User: The target is a bacterial 2,3,4,5-tetrahydropyridine-2,6-dicarboxylate N-acetyltransferase, with this sequence: MKAKLDKTNPKGVHIGAGTYIAFGSVILTHDMCRAIHKDVKIGENCFIGGNSIIMPGVTLGDSCIVAAGAVVTKDVSSGTIVAGNPAVVIRENIKTKALGILINE

The starting design is a 67-residue minibinder: SSARVRALINMLMKKYGEEYIPVYDAILGMGSYREAYEEVRNMAEMAGDERLREMAEEARRYVEENQ

Backbone model:
């Protein structure tokens, strides 16, 4: 494990098989506005880029790529690449294997 | 330094292509190209991917040749 998970609610982070979380990434499960916890779910074969931030309650599907430095504030559908702050879709309909490595057949 | 890591990334990207963008992204933030090589090796072990193992070996050679 190369990334730092929010230790205030480690049970609230659910990560699918084959997903790589780069170091410097932060996955948050505490909604500071409401002082409650919101689970984060990340699917299989995703790549979560270095120094990115996943906000509380976000769901990422399978085969998602979060570019380095992205701040993900909304759900991301399977097979989608997002980037920026706030993160926006930059590519759809991708397929990946472990670690978010793209399948280009 | 970051210049050397970027040079390593550029070399790997030319040979292995964009399908391995997660690898290039993961190592971009490393402080040295030796750390970058070690992370590529770690990712190869995690994935069991033969092309990624080849990439790790190529990265190792690159680091040795440029020290």

What does the site look like?

Model: The target offers the aromatic rings of Tyr20 and Phe47 and a largely hydrophobic stretch from Leu99 to Leu102, with Lys97 nearby. The binder meets them with helices 2 and 3 and the adjoining loops. All structures and outcomes here are computed, with no experimental measurement behind them.

User: Would E39W be a step backward for this binder?

Model: Yes, predicted binding worsens. The binder's Glu39, on helix 3, hydrogen-bonds to target Tyr20, and with tryptophan there is no reliable model of the complex. Losing the carboxylate that accepts this bond is a plausible cause. The starting design remains the running best.

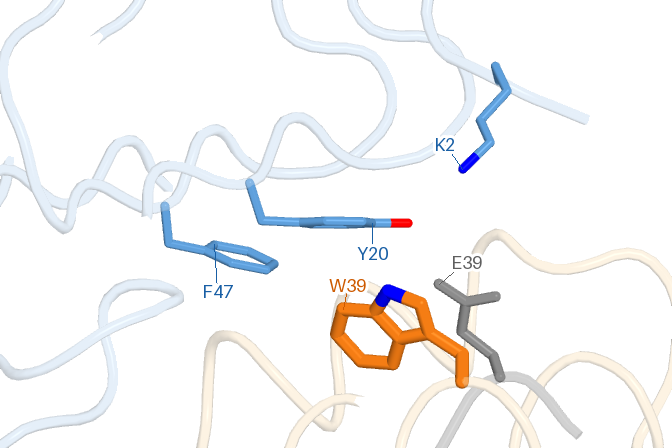
E39W is shown with the old side chain in gray, the new one in orange, and target Lys2, Tyr20 and Phe47 in blue. In every panel, a dashed line is a polar contact in that particular model; the discussion ignores those that don't recur across predictions.

User: Does combining E18W, M30F and A47L reduce affinity for the target?

Model: Yes, predicted affinity decreases. The binder's loop residues Glu18 and Met30 only graze target Leu102 and Phe23, respectively, while its Ala47, on helix 3, rests against target Leu99. The bulkier candidate cannot be placed with confidence, and no single mutation can be blamed.

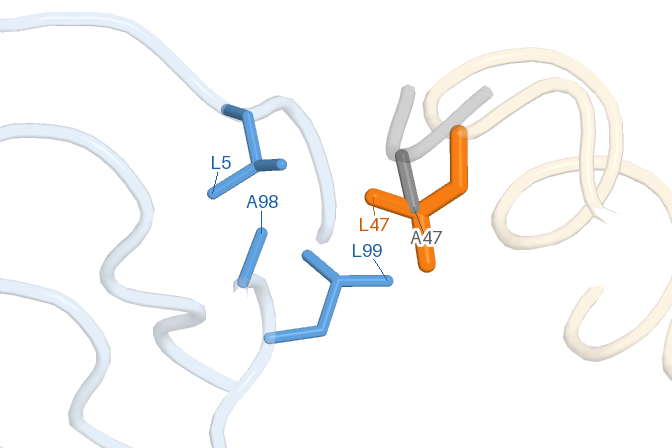
A47L is shown with target Leu5, Ala98 and Leu99.

User: Is the candidate with P22W, M30I and A47Q worse at binding than the running best?

Model: Yes, it is predicted to be worse. Alongside changes at binder positions 30 and 47, it replaces Pro22, which sits on helix 2 against target Phe47 and Gly100. Tryptophan may be too large there, but the placement is uncertain and the other mutations could matter.

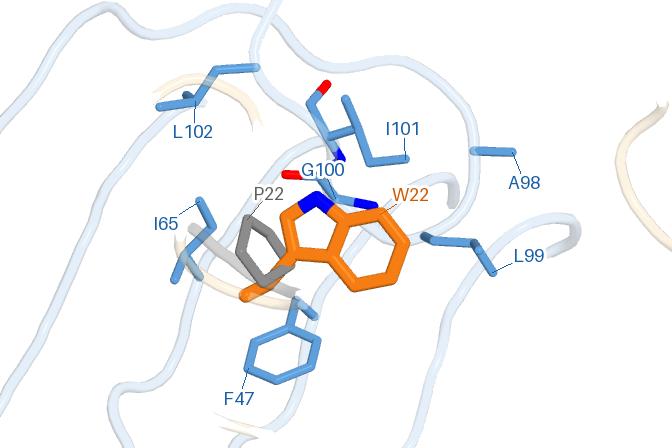
P22W is laid onto the earlier design's pose, near target Phe47, Ile65 and Gly100.

User: Is it correct to say that E19Y, Y20T and P22I together outperform the running best?

Model: No, the candidate underperforms in the prediction. In the loop before Pro22, the binder's Glu19 forms a backbone-to-backbone hydrogen bond with target Leu102, and the binder's own Tyr20 lies against target Ile101. Changing all three positions leaves no dependable bound arrangement, and their effects cannot be separated.

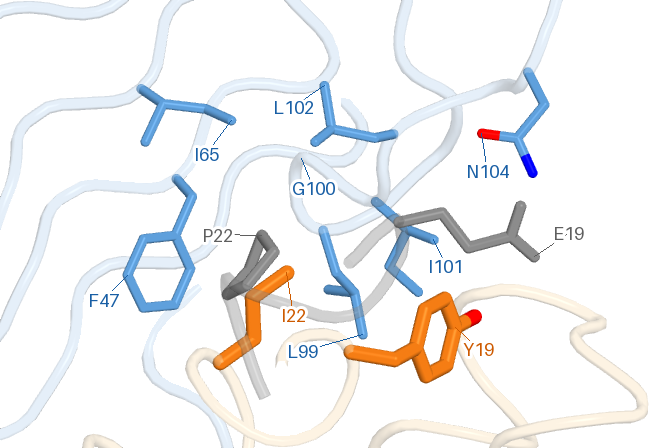
P22I and E19Y are shown with target Phe47, Gly100, Ile101 and Leu102.

User: Is binding lower or higher after P22S?

Model: Much higher, by prediction. Serine keeps proline's contacts with target Phe47 and Gly100 and adds hydrogen bonds to the backbone of target Leu99 and Gly100. Proline cannot donate such bonds, so a small donor probably suits this spot better. The binder's Ile21 also gains contact with target Leu102, while its Ala26 loses contact with target Tyr20. This candidate becomes the running best.

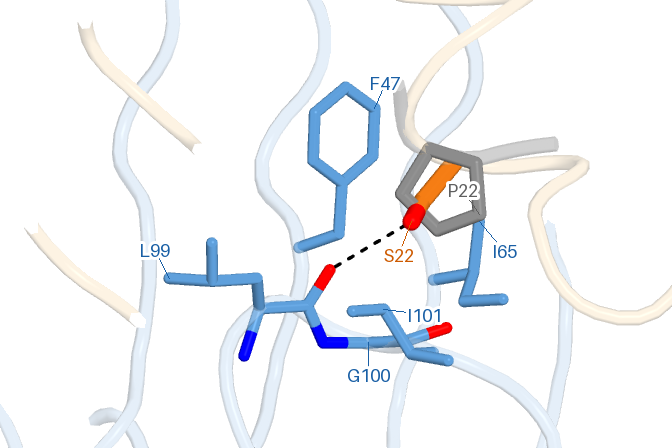
P22S is shown with target Phe47, Leu99 and Gly100.

User: Say whether V5F raises binding.

Model: It doesn't; predicted binding is about flat. Neither valine nor phenylalanine at this helix 1 position makes lasting contact with the target. The binder's Glu39 picks up a contact with target Ala22, to no evident benefit, and Val5 stays.

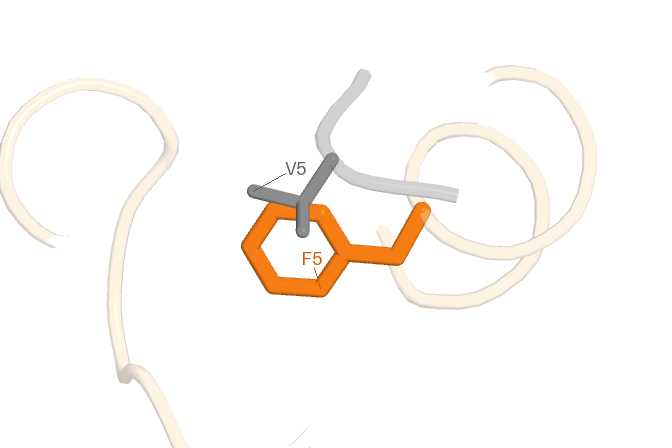
V5F is shown with no target residue close enough to draw.

User: Would N66D be a step backward?

Model: No, a predicted step forward. Binder position 66, on helix 4, has no persistent target contact as asparagine or aspartate, so the contacts do not explain the gain. N66D joins P22S in the running best.

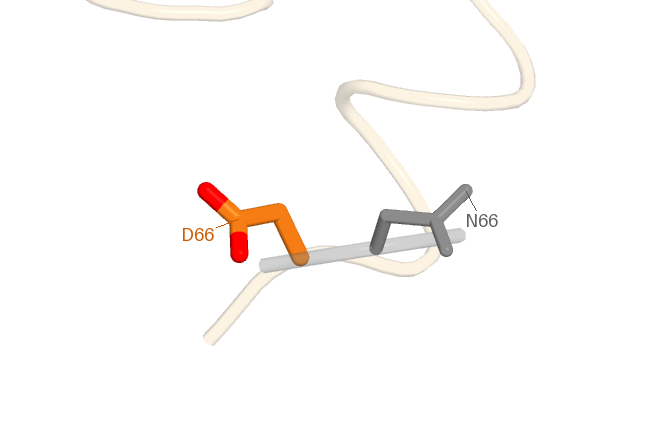
N66D is shown with no target residue in drawing range.

User: Does D25E reduce the binder's affinity?

Model: Yes, modelled affinity decreases. In the running best, Asp25 on helix 2 touches target Phe47 and Ala68 and hydrogen-bonds to the Ala68 backbone. Glutamate keeps that bond and the Phe47 contact but leans on target Ala67 instead of Ala68. Its extra methylene may fit less neatly, and Asp25 stays.

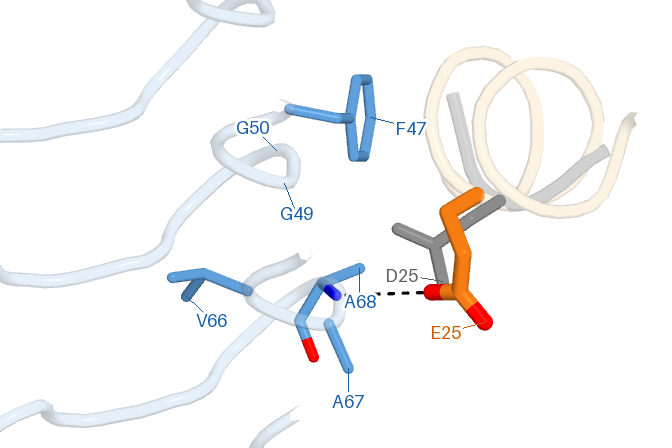
D25E is shown with target Phe47, Ala67 and Ala68.

User: Is the candidate with E19R, S22N and D25Q worse than the running best?

Model: Yes, far worse in the prediction. All three replaced binder residues hydrogen-bond to the target's backbone, at Leu102, Leu99 and Ala68 respectively. The candidate has no trustworthy pose. Longer side chains at 22 and 25 might spoil a close fit, though this combination isolates neither.

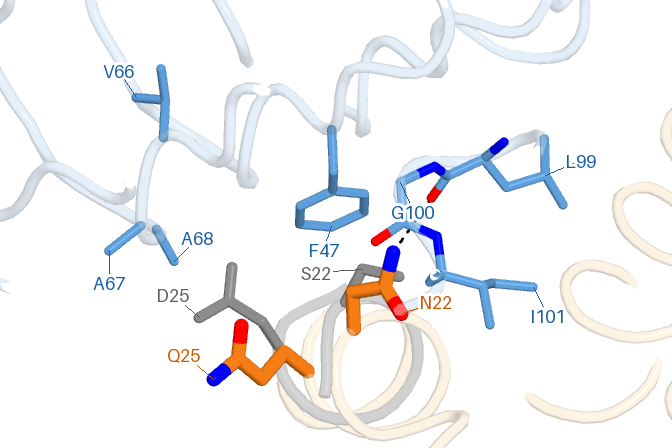
S22N and D25Q are shown with target Phe47, Ala68, Leu99 and Gly100.

User: Is it correct that R41K outperforms the running best?

Model: No, predicted performance is on par. Neither arginine nor lysine at this helix 3 position consistently reaches the target. A salt bridge between binder Glu18 and target Arg91 disappears, apparently at little cost. Arg41 stays.

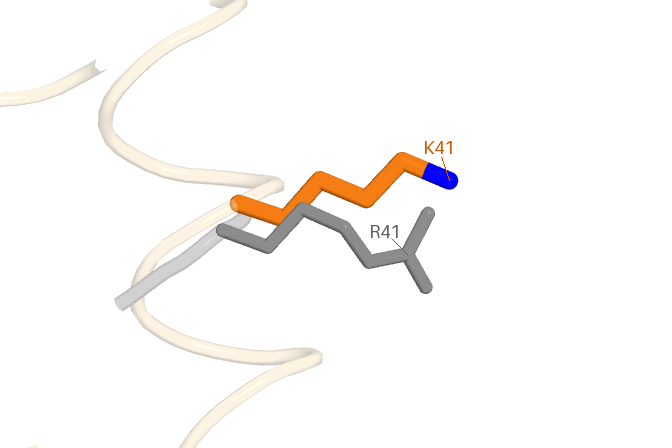
R41K is shown with no target residue near enough to include.

User: Is binding lower or higher after I9V, S22P and D25E?

Model: Much lower, as modelled. Binder position 9, on helix 1, has no stable target contact either way. Restoring Pro22 adds contact with target Ile101 but removes the hydrogen bond to target Leu99, while Glu25 keeps its bond to target Ala68 but loses the packing there. The earlier single mutations suggest that both changes contribute.

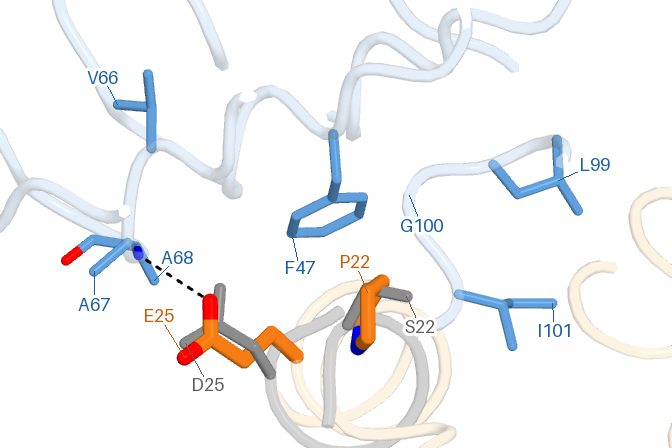
D25E and S22P are shown with target Phe47, Ala68, Leu99 and Ile101.

User: Say whether E39Y raises binding.

Model: It doesn't; it sharply lowers predicted binding. The glutamate that hydrogen-bonds to target Tyr20 is gone, and no convincing complex emerges. Together with E39W, this suggests that a bulky ring is a poor substitute for the carboxylate.

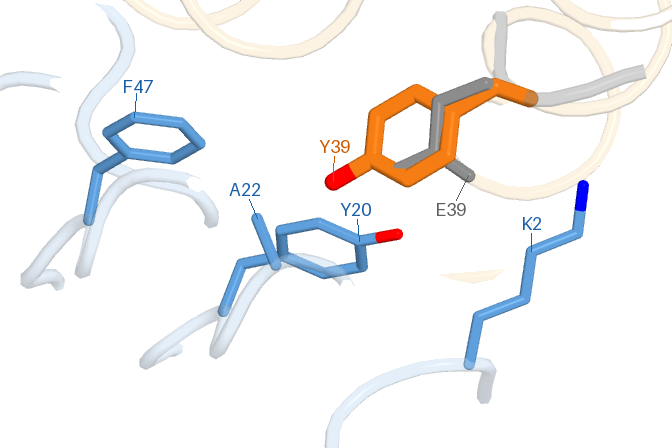
E39Y is laid onto the earlier design's pose, near target Tyr20, Ala22 and Phe47.

User: Would A26E set the binder back?

Model: Yes, predicted binding worsens greatly. The binder's Ala26, on helix 2, sits against target Phe47. Glutamate keeps that contact and adds a hydrogen bond to the backbone of target Gly50. Fitting a larger, charged group beside the ring probably costs more than the bond returns.

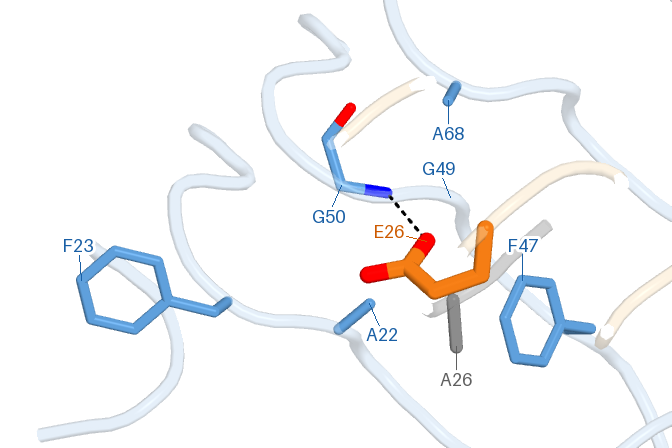
A26E is shown with target Phe23, Phe47, Gly49 and Gly50.

User: Do V5I, E19R and R34E together reduce affinity?

Model: No, affinity is predicted to increase. Like glutamate, the binder's Arg19 touches target Leu102 and shares a backbone hydrogen bond with it. Binder positions 5 and 34, on helices 1 and 3, make no lasting target contact before or after. The contacts do not account for the gain or single out a mutation, and all three enter the running best.

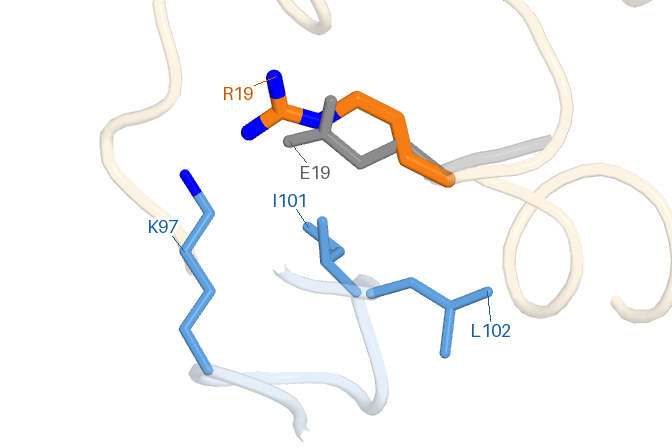
E19R is shown with target Lys97, Ile101 and Leu102.

User: Is the R19Y candidate worse at binding than the running best?

Model: Yes, it is expected to be far worse. Tyrosine retains the interactions with target Leu102 and adds packing and a hydrogen bond with target Asn104. However, the binder's Ile21 loses its contact with Leu102, which may outweigh those additions.

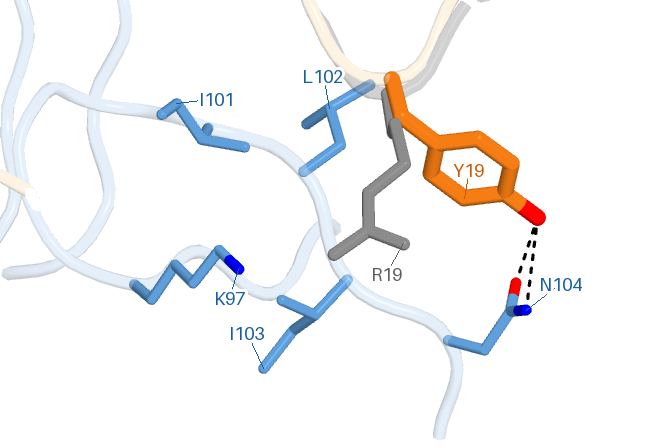
R19Y is shown with target Ile101, Leu102 and Asn104.

User: Is it correct to say that D25Q outperforms the running best?

Model: No, it is predicted to underperform by a wide margin. Asp25 now nestles against target Phe47, Ala67 and Ala68. Glutamine keeps the hydrogen bond to the Ala68 backbone but loses the packing on that residue. Glutamate does likewise while keeping the charge, so added length looks like a shared problem.

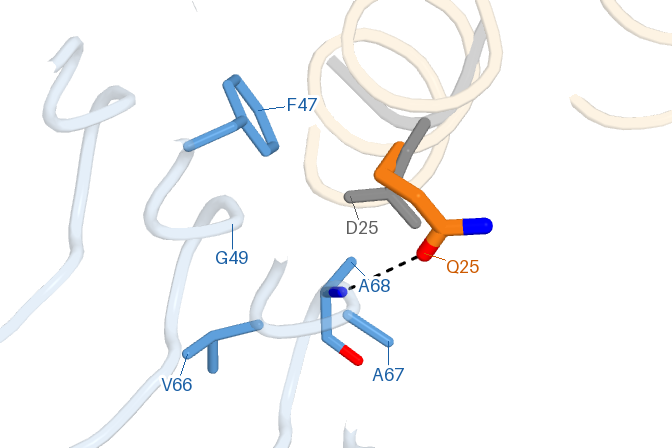
D25Q is shown with target Phe47, Ala67 and Ala68.

User: Is binding lower or higher after E18I, N42D and L52G?

Model: Far lower, by prediction. In the running best, Glu18 pairs with target Arg91, while binder Asn42 and Leu52 only brush target Tyr20 and Ile101, respectively. Isoleucine cannot form that salt bridge, and glycine may destabilize helix 4, but without a reliable pose the cause stays open.

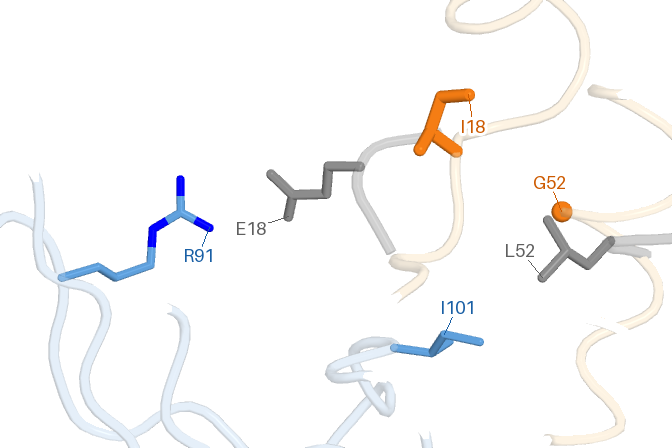
E18I and L52G are laid onto the earlier design's pose, with target Arg91 and Ile101.

User: Say whether M43F raises binding.

Model: It doesn't; computed binding drops steeply. The binder's Met43, on helix 3, touches target Tyr20, Phe47 and Leu99, and so does phenylalanine. Yet binder Ile21 loses target Leu102, binder Ser22 loses its hydrogen bond to target Gly100, and binder Asp25 loses target Ala67. The rigid ring may shift helix 2 against the target, whereas flexible methionine can adapt.

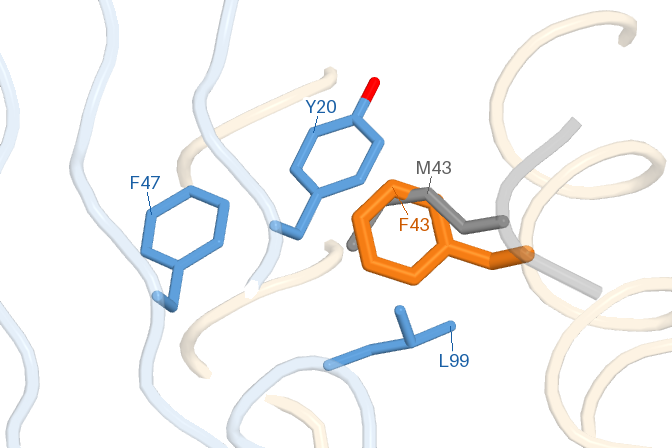
M43F is shown with target Tyr20, Phe47 and Leu99.

User: Would I21F be a step backward?

Model: Yes, a large one in predicted binding. The binder's Ile21, on helix 2, rests on target Leu102, whereas phenylalanine holds no steady contact with the target. The salt bridge from binder Glu18 to target Arg91 also goes. The ring presumably cannot fit where the branched side chain does.

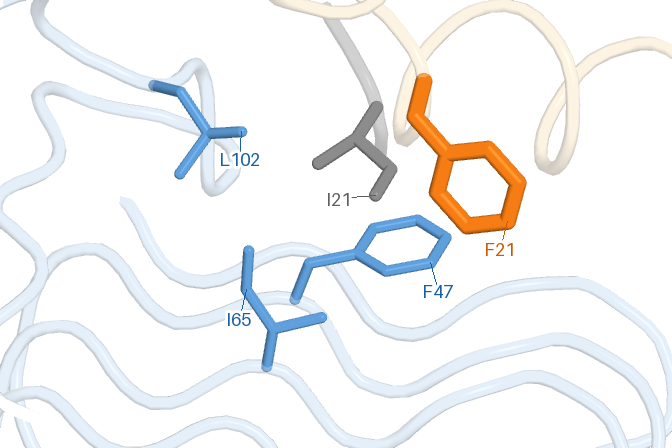
I21F is shown with target Phe47, Ile65 and Leu102.

User: Which design is best overall?

Model: The one carrying V5I, E19R, P22S, R34E and N66D. It is predicted to bind far better than the start, and its interface is modelled with confidence.

Its sequence is: SSARIRALINMLMKKYGERYISVYDAILGMGSYEEAYEEVRNMAEMAGDERLREMAEEARRYVEEDQ

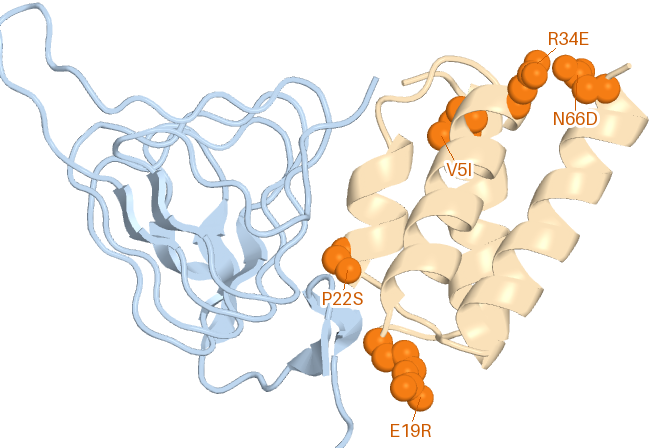
The final complex is shown with the target in pale blue, the binder in pale orange, and side chains that differ from the start as orange spheres.

User: What does this target want from a binder?

Model: The predictions favor compact side chains on helix 2 around target Phe47. The binder's Ser22 hydrogen-bonds to the target backbone at Leu99 and Gly100, its Asp25 does so at Ala68, and its Ala26 stays small and nonpolar.

Hydrophobic contacts surround these. Binder Tyr20 and Ile21 cover target Ile101 and Leu102, while binder Met43, Met46 and Ala47 gather around target Leu99, with both methionines also reaching target Tyr20. Glutamate is preferred at binder position 39 to hydrogen-bond to that tyrosine. Binder position 19 holds target Leu102 through the backbone, as either glutamate or arginine. The binder's Asp49 and Glu18 pair with target Lys97 and Arg91, though the latter bridge seems dispensable in one candidate.

The predictions disfavor aromatic rings at binder positions 19, 21, 39 and 43, proline at 22, longer side chains at 25, and glutamate at 26. They favor preserving the close fit over adding a hydrogen bond with a bulkier side chain.